Scientist: The target is a glutaredoxin-like protein from Heteroscleromorpha, with this sequence: MAARFLSSFSRQLPVLTFFTKQGGCSLCEEARTILDKYKDQFVYEEVCIDTSEGAKWYEAYKHDIPVLHINGRYLMKHRINEDKLLEALSSK

The starting nanobody, numbered sequentially along its chain, is: QVQLQESGGGLVQAGGSLRLSCAVSGIDVRDYYMYWYRQAPGKQRELVAIIGLTGVTNYADSAKGRFTISRDNTKNTVYLQMDNLKPEDTAVYYCNALENDLDYWGQGTQVTVSS

Predicted complex (target, then binder):
Amino acid sequence: MAARFLSSFSRQLPVLTFFTKQGGCSLCEEARTILDKYKDQFVYEEVCIDTSEGAKWYEAYKHDIPVLHINGRYLMKHRINEDKLLEALSSK
Amino acid sequence: QVQLQESGGGLVQAGGSLRLSCAVSGIDVRDYYMYWYRQAPGKQRELVAIIGLTGVTNYADSAKGRFTISRDNTKNTVYLQMDNLKPEDTAVYYCNALENDLDYWGQGTQVTVSS
């Protein structure tokens, strides 16, 4: 009952796109652990660049993974800077 | 060359519905974040809806629950279904494609909602 009223505190969540690859990416796993701490602050999507669905980003990002976009714009790569992430999540 | 062409705007009574289309050529809509923005006279352009690379969607608060962004990859077209329209929705609506700082805009389509 009261919980649904708290959900009406509307706040537009940004779309966070996480570019990763399958297998053998310890930086990607580190990044996922950090992102999970803030999972209620964004809409998550994941693009694996070594799959058919993600292949078009392979040449651009193969040396940069993991790569993070917020609302379609590049934010950071490799390791997550949590201060930068929180700043991006708090601005719309 | 990349072109985004919006259509489907017009005059509609409050409470009515419109479906906007953005026909895209020169790029594949699957490779781009696709947006709808709108701009009312004298106001700043504001985000209405986004559809991400994997098809996840999000909406501005003013649109949530009334508007639905979608895309048809076979037609290379993005849509904005607008239901329960209000006079405050009167604006020029723009389609936008963004990837890796490549930023393409349509010319816009006018939506006018009369009370």

Colleague: Everything we say about structures and binding comes from computational predictions, not measurements.

Scientist: What happens with Y33R/V56T, in the binder's CDR1 and CDR2 loops?

Colleague: That candidate scores far below the start. Our Tyr33 hydrogen-bonds to the target's Thr17 and His69, while our Val56 rests against its Val43 and Glu45. The mutant has no reliable placement, so I can't describe new contacts or blame either mutation alone. The start remains the current lead.

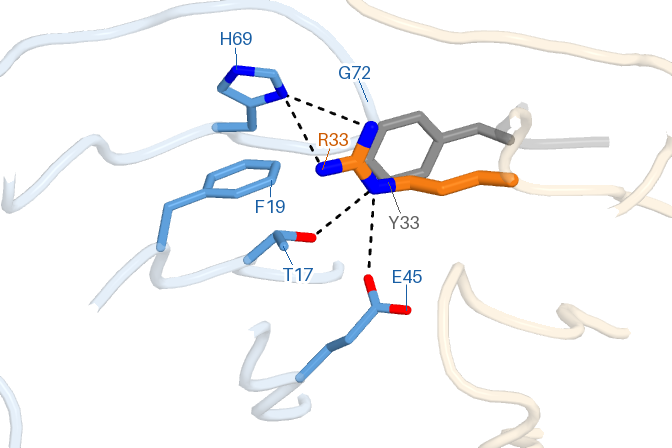
Y33R near target Thr17, His69 and Gly72, with the old side chain gray, the new one orange and target residues blue. The close-ups each come from a single predicted structure, whose polar contacts are dashed; only those that persist from model to model count as bonds in the text.

Scientist: How about N58E/D101T, in CDR2 and CDR3?

Colleague: Computed binding goes up, and this becomes the current lead. Glu58 keeps asparagine's hydrogen bond to the backbone of target Leu13 and its contact with Val43, and the longer side chain also lies against the target's Gln12 and Leu13. Thr101 gives up a salt bridge to target Arg73, while our Glu99 gains packing against target Trp57. The added packing may outweigh the lost bridge, but I can't separate the two mutations.

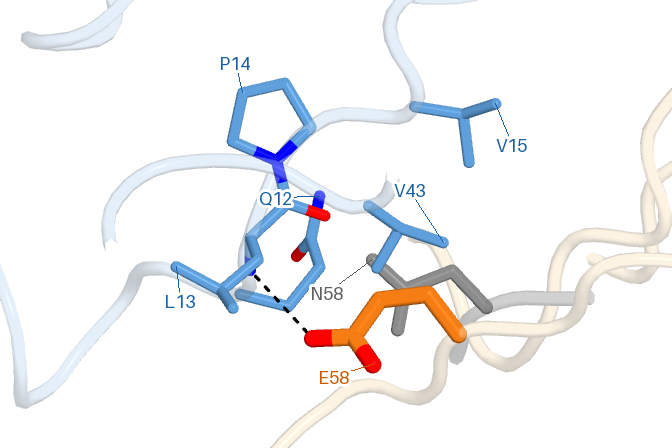
N58E beside target Gln12, Leu13 and Val43.

Scientist: And G52N/Y59L, both in CDR2?

Colleague: The pair is predicted to impair binding severely. Our Gly52 only grazes target Glu45, as our Tyr59 does target Gln12, yet the candidate has no dependable bound arrangement. Those faint contacts don't explain the loss; perhaps the original residues support the loop's shape.

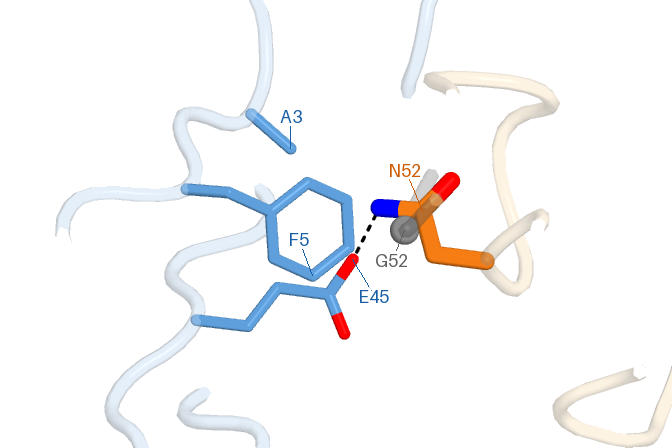
G52N with target Ala3, Phe5 and Glu45.

Scientist: What does G55Y do in the same loop?

Colleague: It is expected to hurt. Gly55 brushes target Glu45, and tyrosine finds no lasting partner. Our Thr54 also loses its packing against target Glu45, and our Glu99 against target Trp57. Glycine may allow a turn that positions its neighbours.

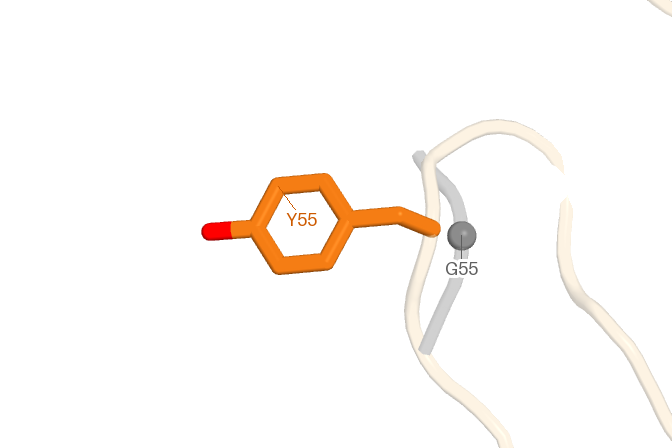
G55Y, with no target residue near enough to draw.

Scientist: What about V56Q, one position along?

Colleague: Computed binding goes down sharply, and no convincing complex emerges. Valine's compact, branched side chain sits against Val43 and Glu45 on a target strand. A longer, polar glutamine probably suits that surface poorly.

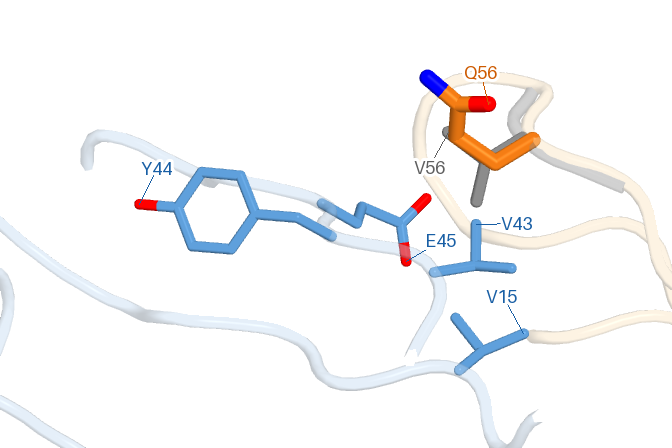
V56Q near target Val43, Tyr44 and Glu45.

Scientist: How does L53I, also in CDR2, fare?

Colleague: It scores below the current lead. Our Leu53 nestles against the target's Phe19, Val47 and Trp57. Isoleucine keeps the backbone hydrogen bond to target Glu45, but of that hydrophobic patch it reaches only Trp57. Branching closer to the backbone seems to limit its reach here.

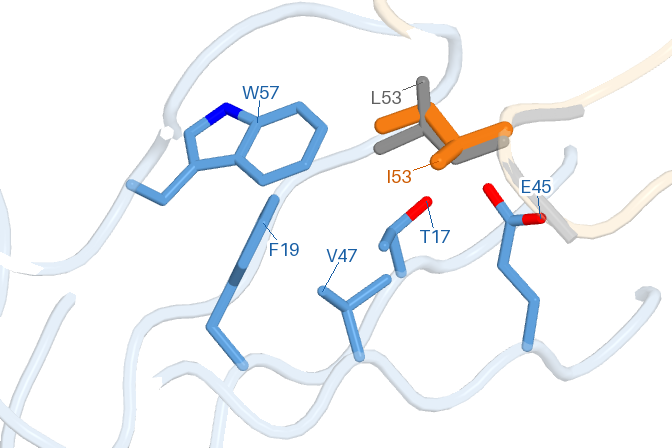
L53I among target Phe19, Val47 and Trp57.

Scientist: Suppose the candidate carries Y33Q/G55Y, in CDR1 and CDR2?

Colleague: That is expected to hurt a great deal. Gln33 still hydrogen-bonds to target Thr17 and adds bonds to the target's Glu45 and Gly72 backbone, but loses tyrosine's bond to His69 and its packing against Thr17. Tyr55 again lacks a stable contact, though our Asp61 now meets target Arg11. The drop exceeds that of G55Y alone, suggesting that new polar contacts don't replace the aromatic ring.

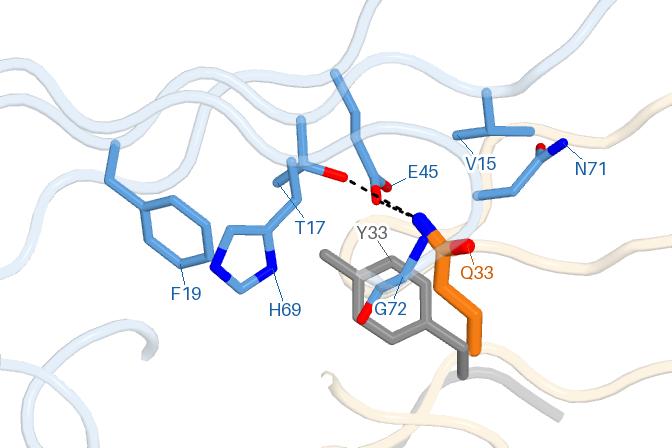
Y33Q with target Thr17, Glu45, His69 and Gly72.

Scientist: What comes of L53V in CDR2?

Colleague: This candidate scores far below the current lead. Valine retains the backbone bond to target Glu45 and contact with Trp57, but loses the target's Phe19 and Val47. Isoleucine has the same partners, so the steeper fall may reflect valine's smaller hydrophobic bulk.

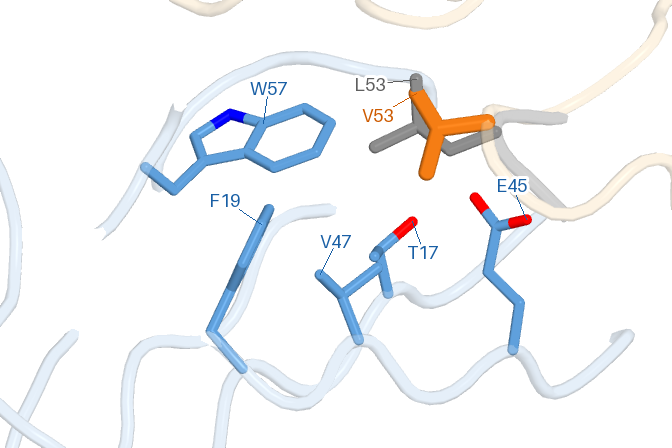
L53V beside target Phe19, Val47 and Trp57.

Scientist: And V56R, which puts a positive charge in that loop?

Colleague: It is predicted to impair binding greatly, leaving the nanobody without a trustworthy placement. Arginine could in principle pair with target Glu45, but it is long and flexible, and probably sacrifices valine's close fit against that residue and Val43.

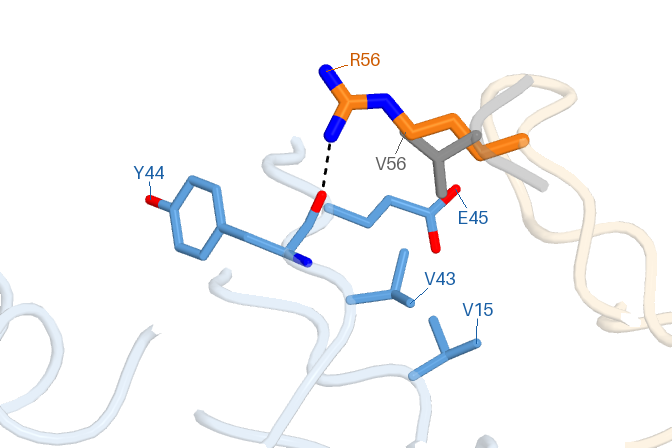
V56R near target Val15, Val43 and Glu45.

Scientist: What about combining L53I/V56S in CDR2?

Colleague: Computed binding goes down steeply, and the complex is too uncertain to show new contacts. The pair alters both the leucine on the target's hydrophobic patch and the valine against target Val43. Since L53I alone costs less, the small, polar serine probably adds to the damage.

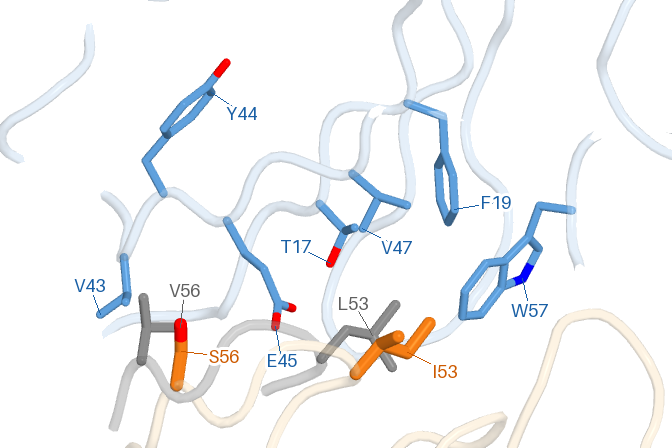
L53I/V56S with target Phe19, Val43, Glu45 and Trp57.

Scientist: How does Y35P/T54I, in CDR1 and CDR2, compare?

Colleague: It scores far below the current lead. Pro35 loses tyrosine's hydrogen bond to the backbone of target Asn71. Ile54 keeps the backbone bond to target Glu45 and reaches target Glu53, but has no hydroxyl for threonine's side-chain bond to Glu45. Our Ile50 also leaves target Val15, while our Asp61 gains contacts with target Arg11. Either lost bond could matter, as could backbone strain from proline.

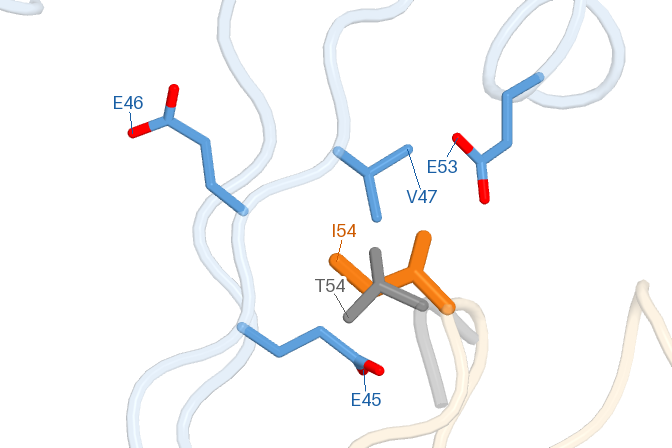
T54I beside target Glu45, Val47 and Glu53.

Scientist: What does D31F do in CDR1?

Colleague: It is predicted to improve binding, so it joins N58E/D101T in the current lead. Our Asp31 touches target Lys56 and makes a backbone hydrogen bond to it. Phenylalanine drops that bond but lies against both Lys56 and Trp57 on the target helix. Its ring plausibly suits lysine's hydrocarbon stem and tryptophan's aromatic surface.

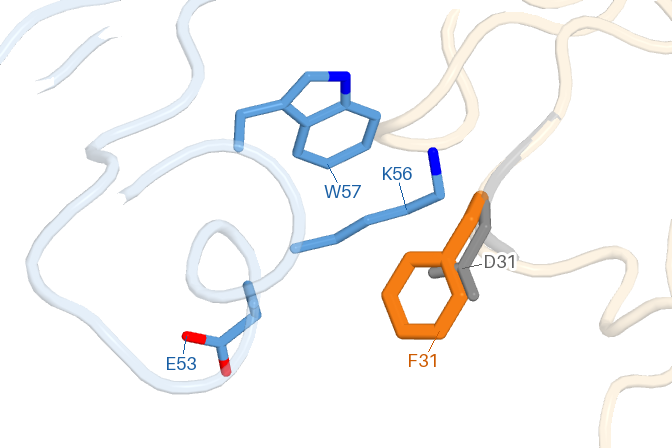
D31F near target Glu53, Lys56 and Trp57.

Scientist: From there, what about L53V/T101D, in CDR2 and CDR3?

Colleague: Together they are expected to hurt. Val53 again loses the target's Phe19 and Val47. The restored Asp101 only skims target Arg73, as threonine does, so the starting salt bridge doesn't return. Lost hydrophobic packing is the likelier cause, given how L53V fares alone.

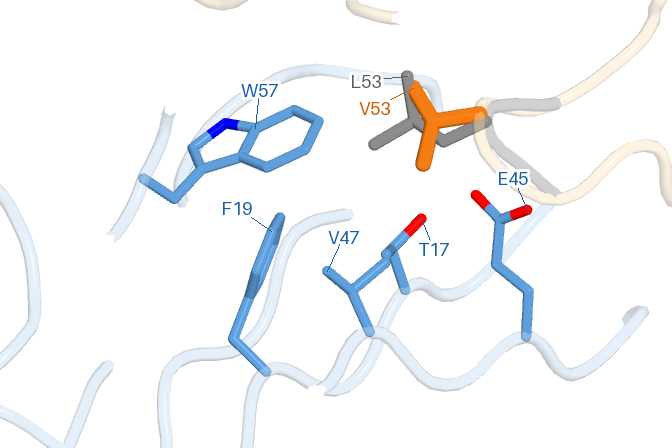
L53V with target Phe19, Glu45, Val47 and Trp57.

Scientist: And L102D, in CDR3?

Colleague: This one scores above the current lead and is carried forward. Neither leucine nor aspartate holds a consistent contact with the target, so direct contacts don't explain the gain. An effect on the loop's shape or charge is possible.

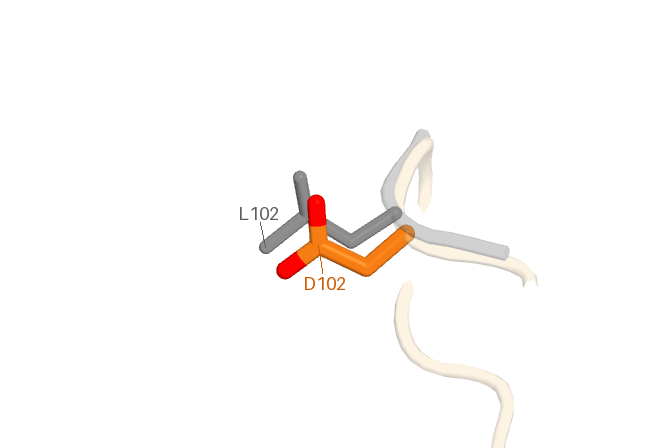
L102D, with no target residue close enough to show.

Scientist: What happens with E58Q in CDR2?

Colleague: Computed binding goes down. Like glutamate, glutamine lies against the target's Gln12, Leu13 and Val43 and hydrogen-bonds to the Leu13 backbone. The charge is gone, but the unchanged contacts offer no explanation.

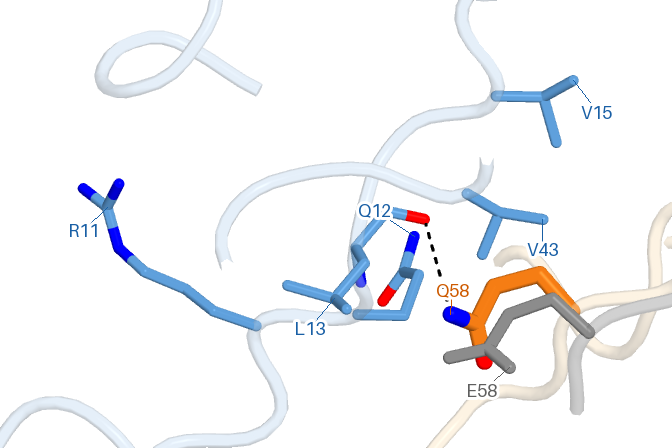
E58Q beside target Gln12, Leu13 and Val43.

Scientist: And E58S at the same position?

Colleague: It scores about level with the current lead, which keeps Glu58. Serine preserves the bond to the backbone of target Leu13 and adds one to target Gln12, perhaps offsetting lost packing against Leu13 and Val43. So a negative charge doesn't appear essential here.

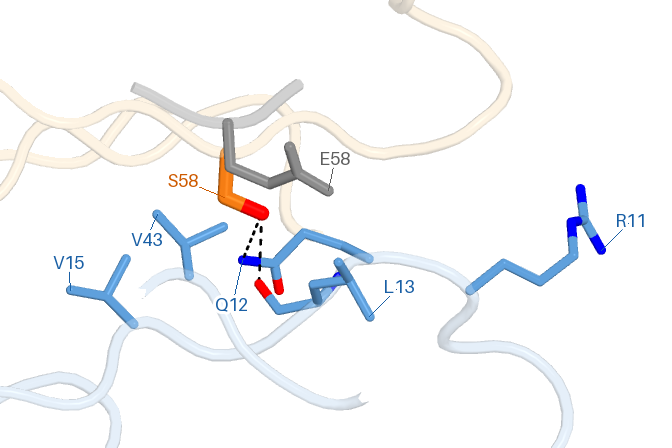
E58S near target Gln12, Leu13 and Val43.

Scientist: How does L53I fare with D31F/L102D now in place?

Colleague: Computed binding is essentially unchanged, and Leu53 stays. This time isoleucine reaches target Val47 as well as Trp57, though it still misses Phe19. Our Thr54 gains contact with target Glu53, while our Leu98 loses target Gly72. Keeping Val47 may be why the same mutation is tolerated in this background.

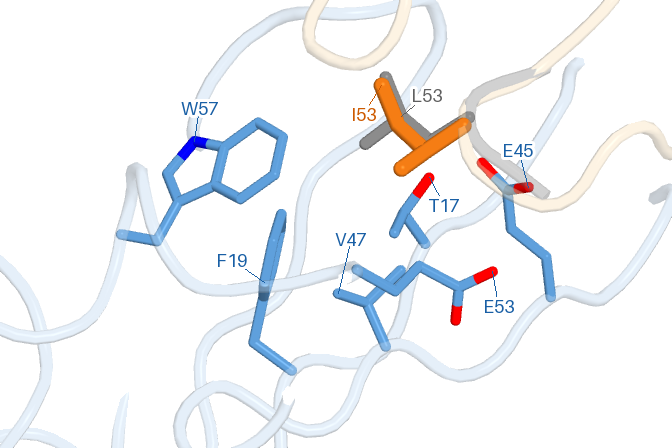
L53I with target Phe19, Val47, Glu53 and Trp57.

Scientist: What about E58F/Y59L in CDR2?

Colleague: That pair is predicted to impair binding markedly. Phe58 still touches the target's Gln12 and Leu13, but loses Val43 and cannot make the side-chain hydrogen bond to the Leu13 backbone. Leu59 loses tyrosine's light touch on target Gln12, and our Asn100 no longer bonds to the backbone of target Tyr74. Y59L appears in both this and another poor candidate, but never alone, so its share is unclear.

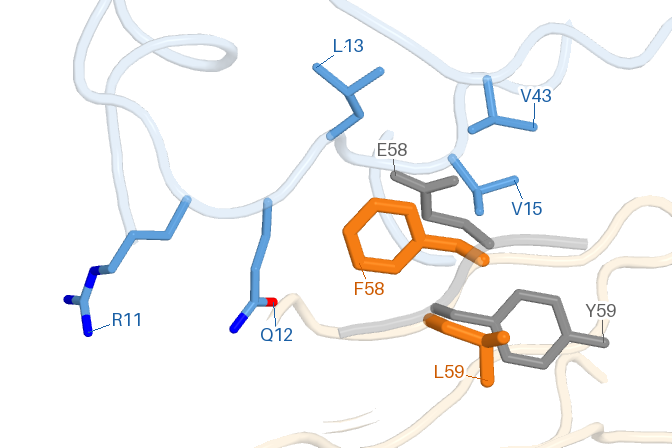
E58F/Y59L beside target Gln12, Leu13 and Val43.

Scientist: Which design comes out best overall?

Colleague: The one carrying D31F/N58E/D101T/L102D, which scores far above the start and has a confidently predicted interface. Its sequence is: QVQLQESGGGLVQAGGSLRLSCAVSGIDVRFYYMYWYRQAPGKQRELVAIIGLTGVTEYADSAKGRFTISRDNTKNTVYLQMDNLKPEDTAVYYCNALENTDDYWGQGTQVTVSS

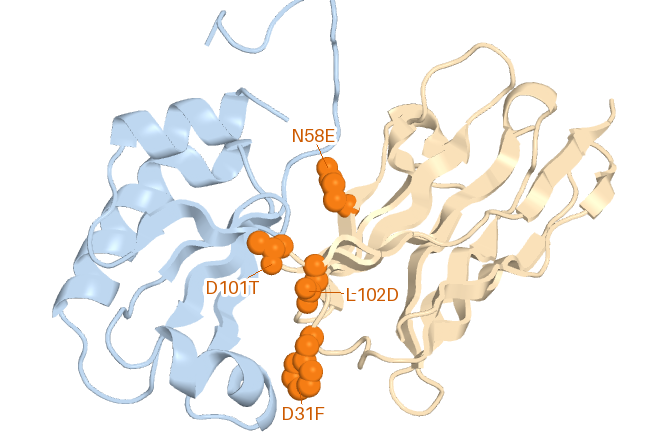
The final complex, with the target pale blue, the binder pale orange and the D31F/N58E/D101T/L102D side chains as orange spheres.

Scientist: So what does this target want from a binder?

Colleague: The predictions favor a CDR2 fitted closely to the target's strands. That means binder Leu53 against target Phe19, Val47 and Trp57, binder Thr54 hydrogen-bonding to target Glu45, and a compact, nonpolar Val56 against target Val43. At binder position 58, glutamate or serine serves, each bonding to the backbone of target Leu13, although glutamine shows that this bond alone isn't enough.

In CDR1 they favor aromatics: Phe31 against target Lys56 and Trp57, and Tyr33 bonding to target Thr17 and His69. Acidic binder residues complete the final model, with Asp61, Glu99 and Asp103 forming salt bridges to the target's Arg11, Lys56 and Arg73 respectively, though no candidate mutates them. Our Asp102 is favored without a clear partner.

They argue against shrinking the binder's Leu53 to valine, putting long polar or charged side chains at 56, or replacing Gly55 with a bulky ring. Mutations at binder positions 33, 35, 52, 54 and 59 appear only in pairs, all scoring poorly, so the predictions more tentatively favor leaving those residues alone.